Scientist: A methionine in a loop between two cysteines is the landmark of this site, on a CpXC domain-containing protein from Bacteroidia. The binder is an antibody Fv.

Target: MRKLLCPQCKVPTLYVKNAQGERRSVYVTDDYRVVPRNEGESLEGFDLDTVYCMGCSWSGSPRRLVLR

Starting design: VH: QVQLVQSGAEVKKPGASVKVSCKASGYTFTDYYYHWVRQAPGQGLEWMGTIAAEIDKTNYAQKFQGRVSMTRDTSTSTVYMELSSLRYEDTAVYYCARDIEDDDDDYPVYNFGALRYWGQGTLVTVSS VL: QSVLTQPASVSGSPGQSITISCTGTSSDVADMDYVSWYQQHPGKAPKLMIYEVSKRPSGVSSRFSGSKSGNTASLTISGLQAEDEADYYCFSLLGDGVLVFGGGTKLTVL

Colleague: Structures and outcomes here all come from computation, not measurement. Numbering is sequential along each chain. Binder residues carry VH or VL, and the rest are the target's.

Scientist: VH Asn111, in CDR-H3, only grazes Arg37. Is N111E an upgrade?

Colleague: More of a sidegrade, by prediction, so it is left out. The glutamate forms salt bridges with Lys3 and Arg37, but exposed ion pairs may barely repay the cost of shedding water.

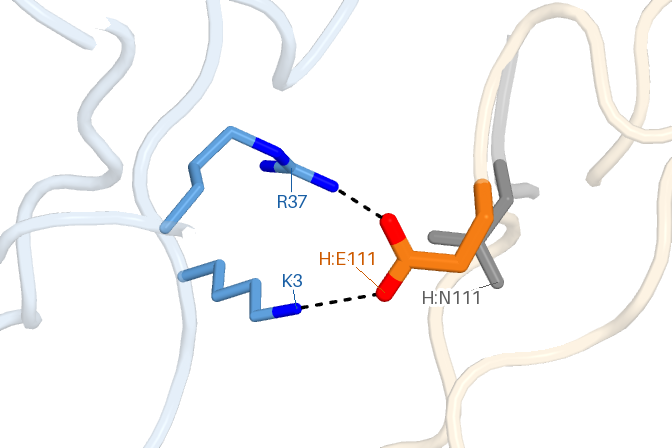
VH N111E beside Lys3 and Arg37, with the old side chain gray, the new one orange and target residues blue. Each close-up shows one of several predicted models, with close polar atoms joined by dashes; a bond that most other predictions lack is treated as absent in the text.

Scientist: VL Gly97, in CDR-L3, hydrogen-bonds backbone to backbone with Met54 and Gly55. Does G97M make a better or worse binder?

Colleague: A worse one, as modelled. The methionine rests against Val11 and Gly55, but the backbone bonds disappear. Glycine probably lets the loops approach closely.

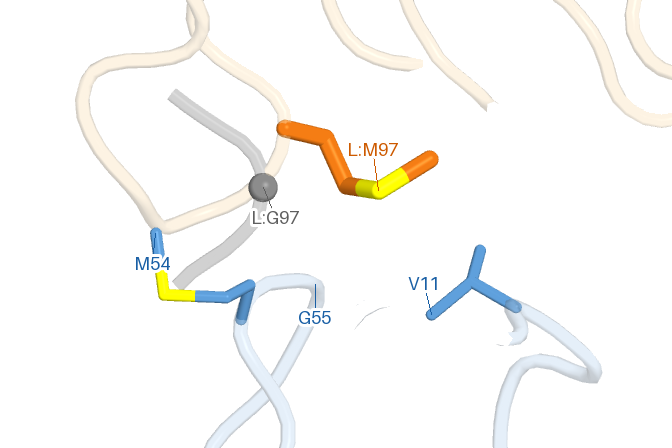
VL G97M with Val11, Met54 and Gly55.

Scientist: VH Tyr33, in CDR-H1, bonds to the Cys9 backbone and leans on Val11. How would Y33L change engagement?

Colleague: It weakens predicted engagement. Leucine hardly reaches either residue, and VL Tyr34 loses its bond to the Leu14 backbone. The side chain may be too short for this spot.

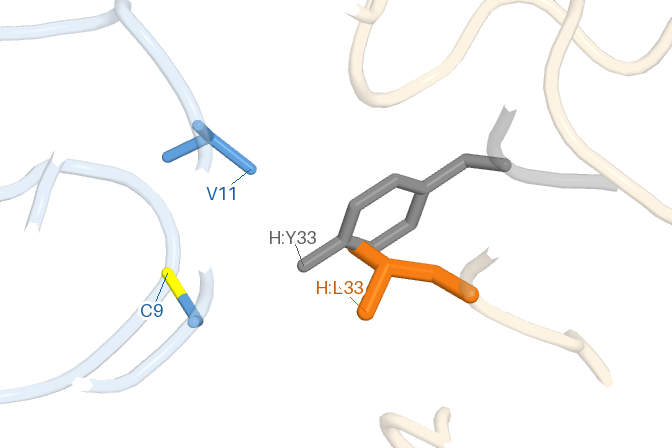
VH Y33L with Cys9 and Val11.

Scientist: VH Asn59 brushes Gly55, VH Asp102 pairs with Lys3, and VH Tyr110 bonds to the Lys10 backbone while covering Val11 and Pro12. Is N59F+D102I+Y110F harmful or helpful?

Colleague: Harmful, the predictions suggest. VH Phe59 meets Gly55, VH Ile102 finds no steady partner, and VH Phe110 shifts to Arg68. Losing the salt bridge could matter, though no edit is tested alone.

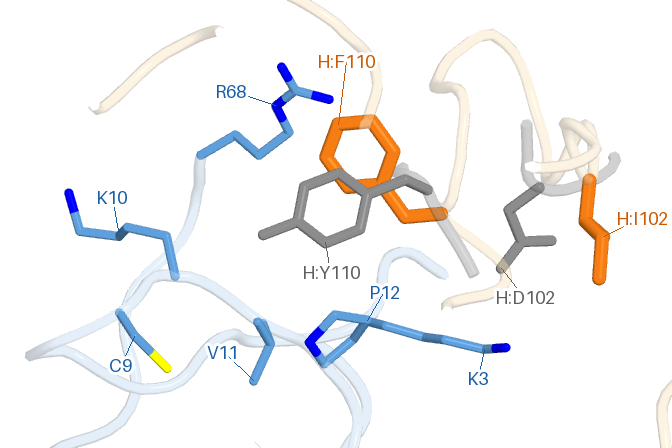
VH D102I+Y110F with Lys3, Lys10, Val11, Pro12 and Arg68.

Scientist: VH Tyr107, in CDR-H3, lies against Arg2. Is Y107E an upgrade?

Colleague: No, a predicted downgrade. The glutamate pairs with Arg2 and touches Arg68, but VH Asp102 loses Lys3 and VH Tyr110 loses its Lys10 bond. The new charge seems to unsettle an already acidic loop.

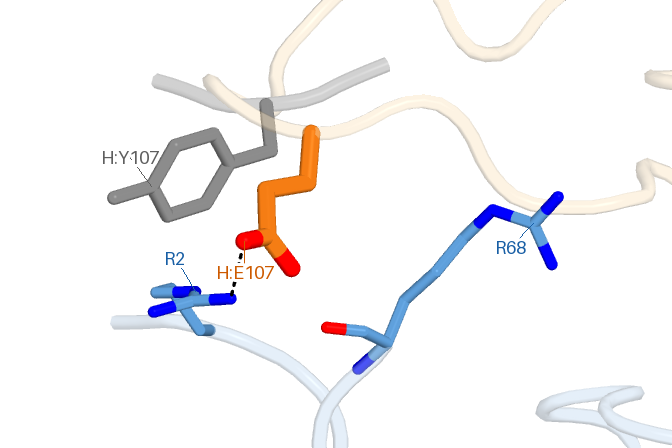
VH Y107E with Arg2 and Arg68.

Scientist: In CDR-L1, VL Asp31 skims Arg23 and Ser25. VL Tyr34 contacts Thr13, Ser25, Arg37 and Met54, and hydrogen-bonds to Ser25 and the Leu14 backbone. Better or worse with D31N+Y34F?

Colleague: A better binder, as computed, and now the best design so far. Phenylalanine keeps the packing without the hydrogen bonds, while asparagine grazes Arg23 and Arg24. The hydroxyl looks dispensable, but the contacts don't explain the gain.

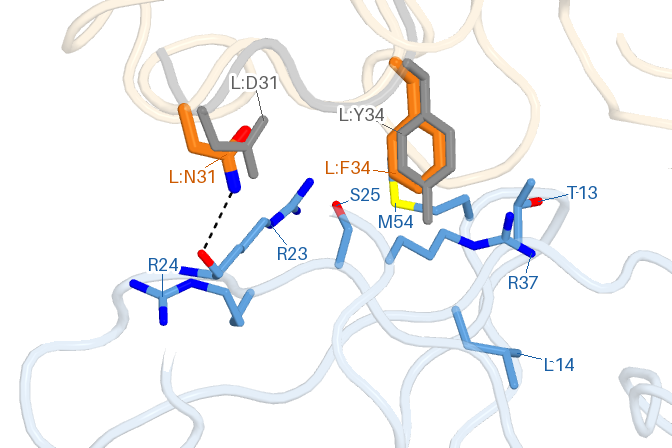
VL D31N+Y34F with Thr13, Leu14, Arg23, Ser25, Arg37 and Met54.

Scientist: VH Tyr33 still bonds to the Cys9 backbone, and VH Ile55, in CDR-H2, sits against Cys9. What does Y33F+I55Y do to engagement?

Colleague: Modelled engagement weakens. VH Phe33 keeps Val11 and VH Tyr55 takes over the Cys9 bond, but VH Asn59 and VH Tyr110 lose bonds to the Gly55 and Lys10 backbones. Moving the hydroxyl may shift the fit.

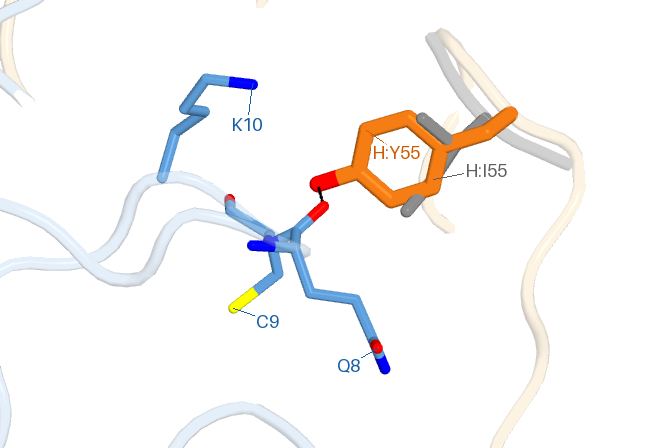
VH I55Y with Gln8, Cys9 and Lys10, the old binder laid onto the new pose.

Scientist: VH Pro108 just reaches Arg68, while VH Tyr110 bonds to the Lys10 backbone and covers Lys10 and Val11. Does P108D+Y110I harm or help?

Colleague: It is expected to harm. Both new residues make only glancing contact, and the salt bridge from VH Asp102 to Lys3 goes. Replacing proline may loosen CDR-H3, though either edit could be responsible.

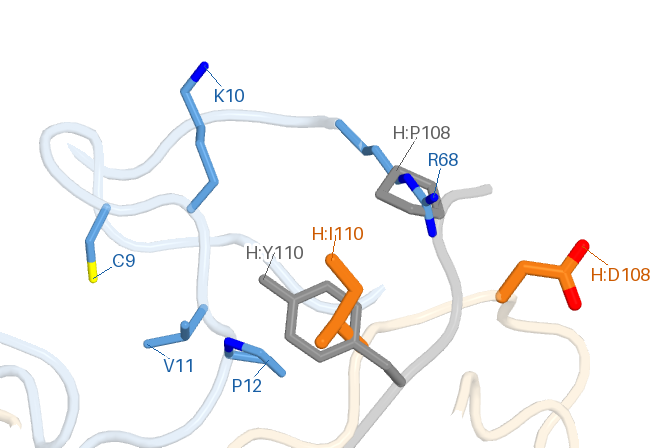
VH P108D+Y110I with Lys10, Val11, Pro12 and Arg68.

Scientist: VH Val109 grazes Arg68, VL Val53 has no steady contact, and VL Gly97 holds the Met54 and Gly55 backbone. Is VH V109L with VL V53I+G97F an upgrade?

Colleague: A downgrade, in the predictions. VH Leu109 reaches Lys3, Leu5 and Pro12, and VL Ile53 brushes Asn38. VL Phe97 lies along Gly55, Cys56 and Ser57 without the backbone bonds. That echoes G97M, making it the likeliest cause.

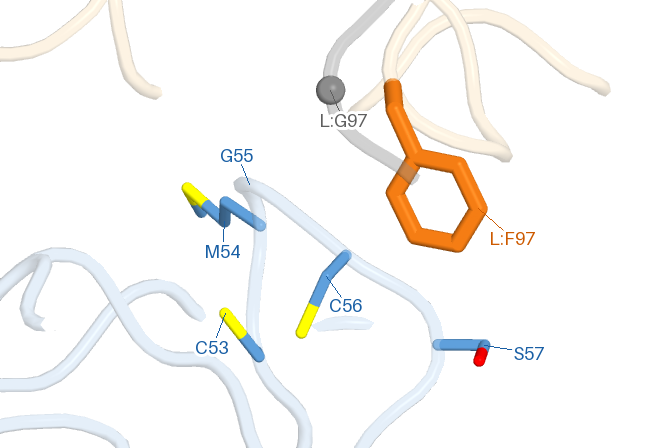
VL G97F with Met54, Gly55, Cys56 and Ser57.

Scientist: VH Tyr110 has its Lys10 backbone bond and its packing on Lys10 and Val11. Does Y110S alone give a better or worse binder?

Colleague: A far better one, by prediction, and it becomes the best design so far. Serine scarcely touches Val11 and Pro12, but VH Asp102 gains Pro12 and a salt bridge with Arg37, and VH Phe112 moves from Val11 to Met54. Removing bulk probably lets CDR-H3 settle differently, which phenylalanine and isoleucine may have been too large to allow.

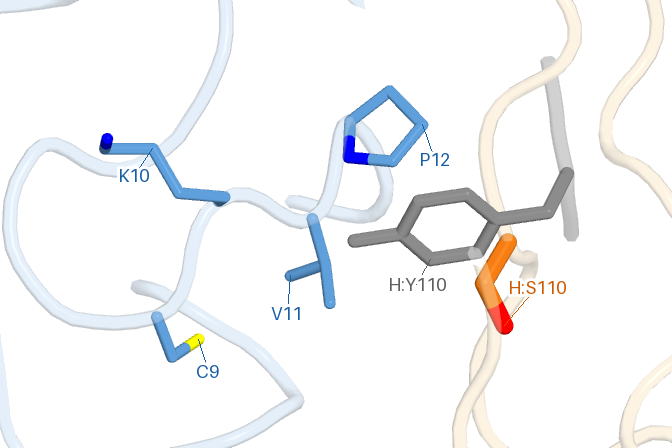
VH Y110S with Cys9, Lys10, Val11 and Pro12.

Scientist: VL Asp28 has a backbone bond with Arg23, and VL Ala30 has no steady partner. VL Asp33 pairs with Arg24 and bonds with Ser25 and Asn38, close to the like-charged Glu41. How would D28E+A30S+D33W change engagement?

Colleague: It strengthens computed engagement, giving a new best design so far. VL Trp33 spreads over Tyr15, Arg23, Arg24, Ser25 and Met54, VL Glu28 rests on Arg23, and VL Ser30 stays clear. VH Phe112 gains a backbone bond with Thr13, while VH Tyr33 loses its Cys9 bond. Broad packing and less repulsion from Glu41 plausibly help, but the edits share the credit.

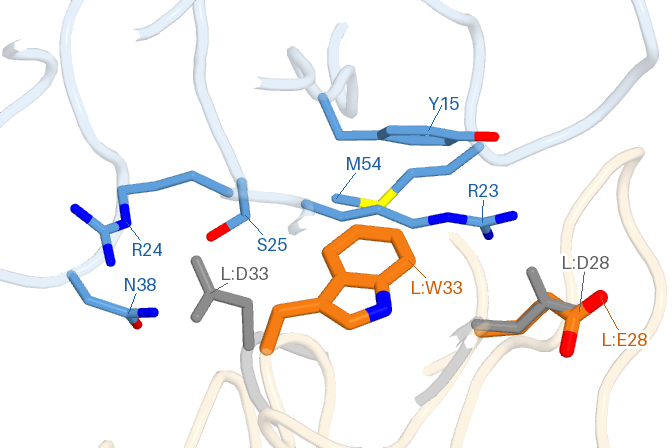
VL D28E+D33W with Tyr15, Arg23, Arg24, Ser25, Asn38 and Met54.

Scientist: VH Tyr33 now packs against Cys9 and Val11, and VL Asp96 against Ser57. Is VH Y33V with VL D96T harmful or helpful?

Colleague: Harmful, going by the modelling. Threonine keeps Ser57, but valine only skims Val11, and a new salt bridge from VH Glu54 to Lys10 doesn't compensate. As with leucine, short reach is a plausible cause.

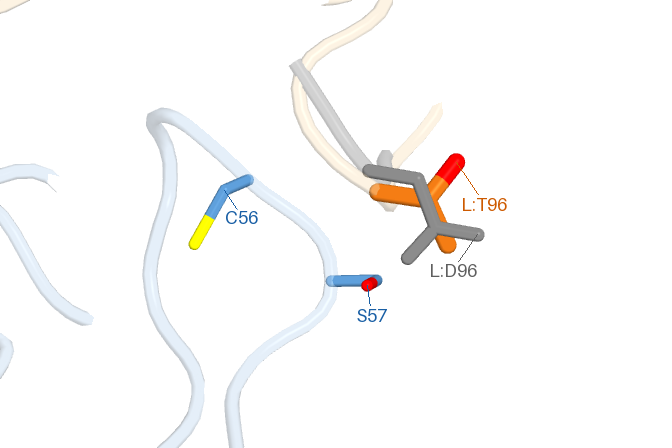
VL D96T with Cys56 and Ser57.

Scientist: VL Phe34 now rests on Met54. Is F34M an upgrade?

Colleague: A predicted sidegrade, so phenylalanine stays. Methionine keeps that contact, and the Cys9 bond of VH Tyr33 returns. In this design, a greasy side chain seems enough without a ring.

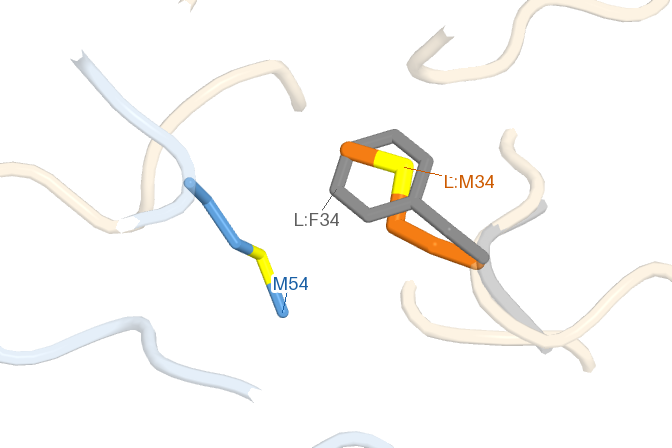
VL F34M with Met54.

Scientist: VH Tyr33 sits against Cys9 and Val11. Better or worse with Y33R?

Colleague: Neither; predicted binding stays comparable, and tyrosine is kept. Arginine bonds to the Gly55 backbone, and VH Glu54 pairs with Arg68, while VH Phe112 loses its Thr13 bond. A long side chain with a polar tip can apparently find another foothold.

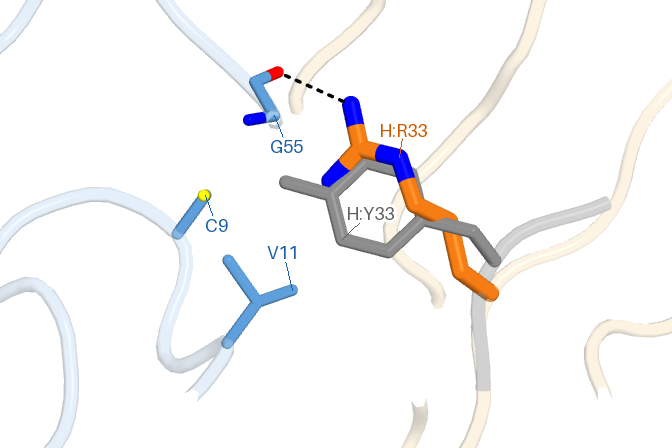
VH Y33R with Cys9, Val11 and Gly55.

Scientist: VH Asp102 bridges Lys3 and Arg37 and touches Pro12. VL Lys55 grazes Arg37, and VL Leu94 bonds to Arg23 through its backbone. What does VH D102W with VL K55D+L94W do to engagement?

Colleague: It sharply weakens predicted engagement. VH Trp102 contacts Lys3, Pro12, Thr13, Tyr27 and Arg37, VL Asp55 pairs with Arg37, and VL Trp94 keeps the backbone bond. VH Phe112 loses its Thr13 bond. I suspect the bulky ring is a poor substitute for an acid between two positive charges, though that edit isn't isolated.

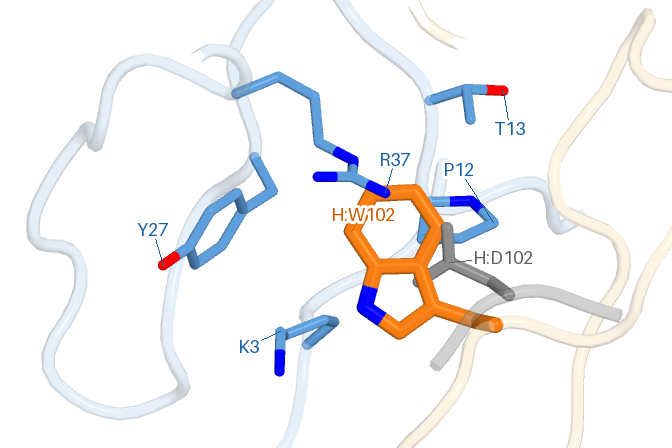
VH D102W with Lys3, Pro12, Thr13, Tyr27 and Arg37.

Scientist: Which design comes out best overall?

Colleague: The one carrying VH Y110S and VL D28E+A30S+D31N+D33W+Y34F. It is predicted to bind far better than the start, with a confidently modelled interface.

Final design: VH: QVQLVQSGAEVKKPGASVKVSCKASGYTFTDYYYHWVRQAPGQGLEWMGTIAAEIDKTNYAQKFQGRVSMTRDTSTSTVYMELSSLRYEDTAVYYCARDIEDDDDDYPVSNFGALRYWGQGTLVTVSS VL: QSVLTQPASVSGSPGQSITISCTGTSSEVSNMWFVSWYQQHPGKAPKLMIYEVSKRPSGVSSRFSGSKSGNTASLTISGLQAEDEADYYCFSLLGDGVLVFGGGTKLTVL

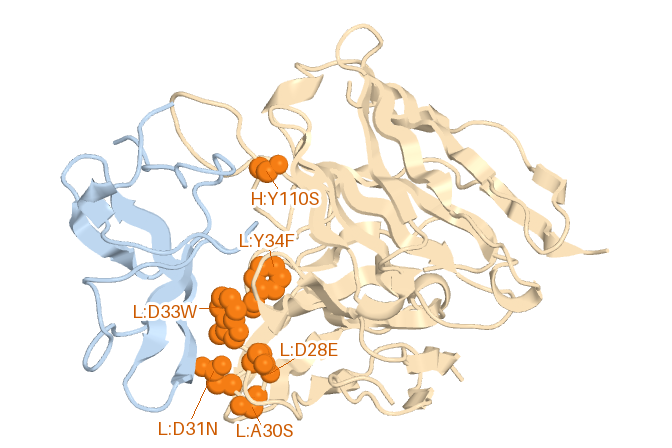
The whole final complex, with the target pale blue, the binder pale orange and side chains that differ from the start as orange spheres.

Scientist: So what does this target want from a binder?

Colleague: The predictions favor hydrophobic cover around Met54, from VH Phe112, VL Leu93 and phenylalanine or methionine at VL 34, with VL Trp33 extending over Tyr15 and the Arg23 strand. They favor acids facing Lys3 and Arg37, as VH Asp102, VH Asp103 and VL Glu52 do. Small residues suit two places: glycine at VL 97 against the Met54 backbone, and serine at VH 110. VH 33 does best with a long, polar-tipped tyrosine or arginine.

They argue against shortening VH 33, adding bulk at VL 97 or VH 110, and probably against making VH 102 hydrophobic. Extra acids in CDR-H3 bring no predicted gain, even when they form salt bridges.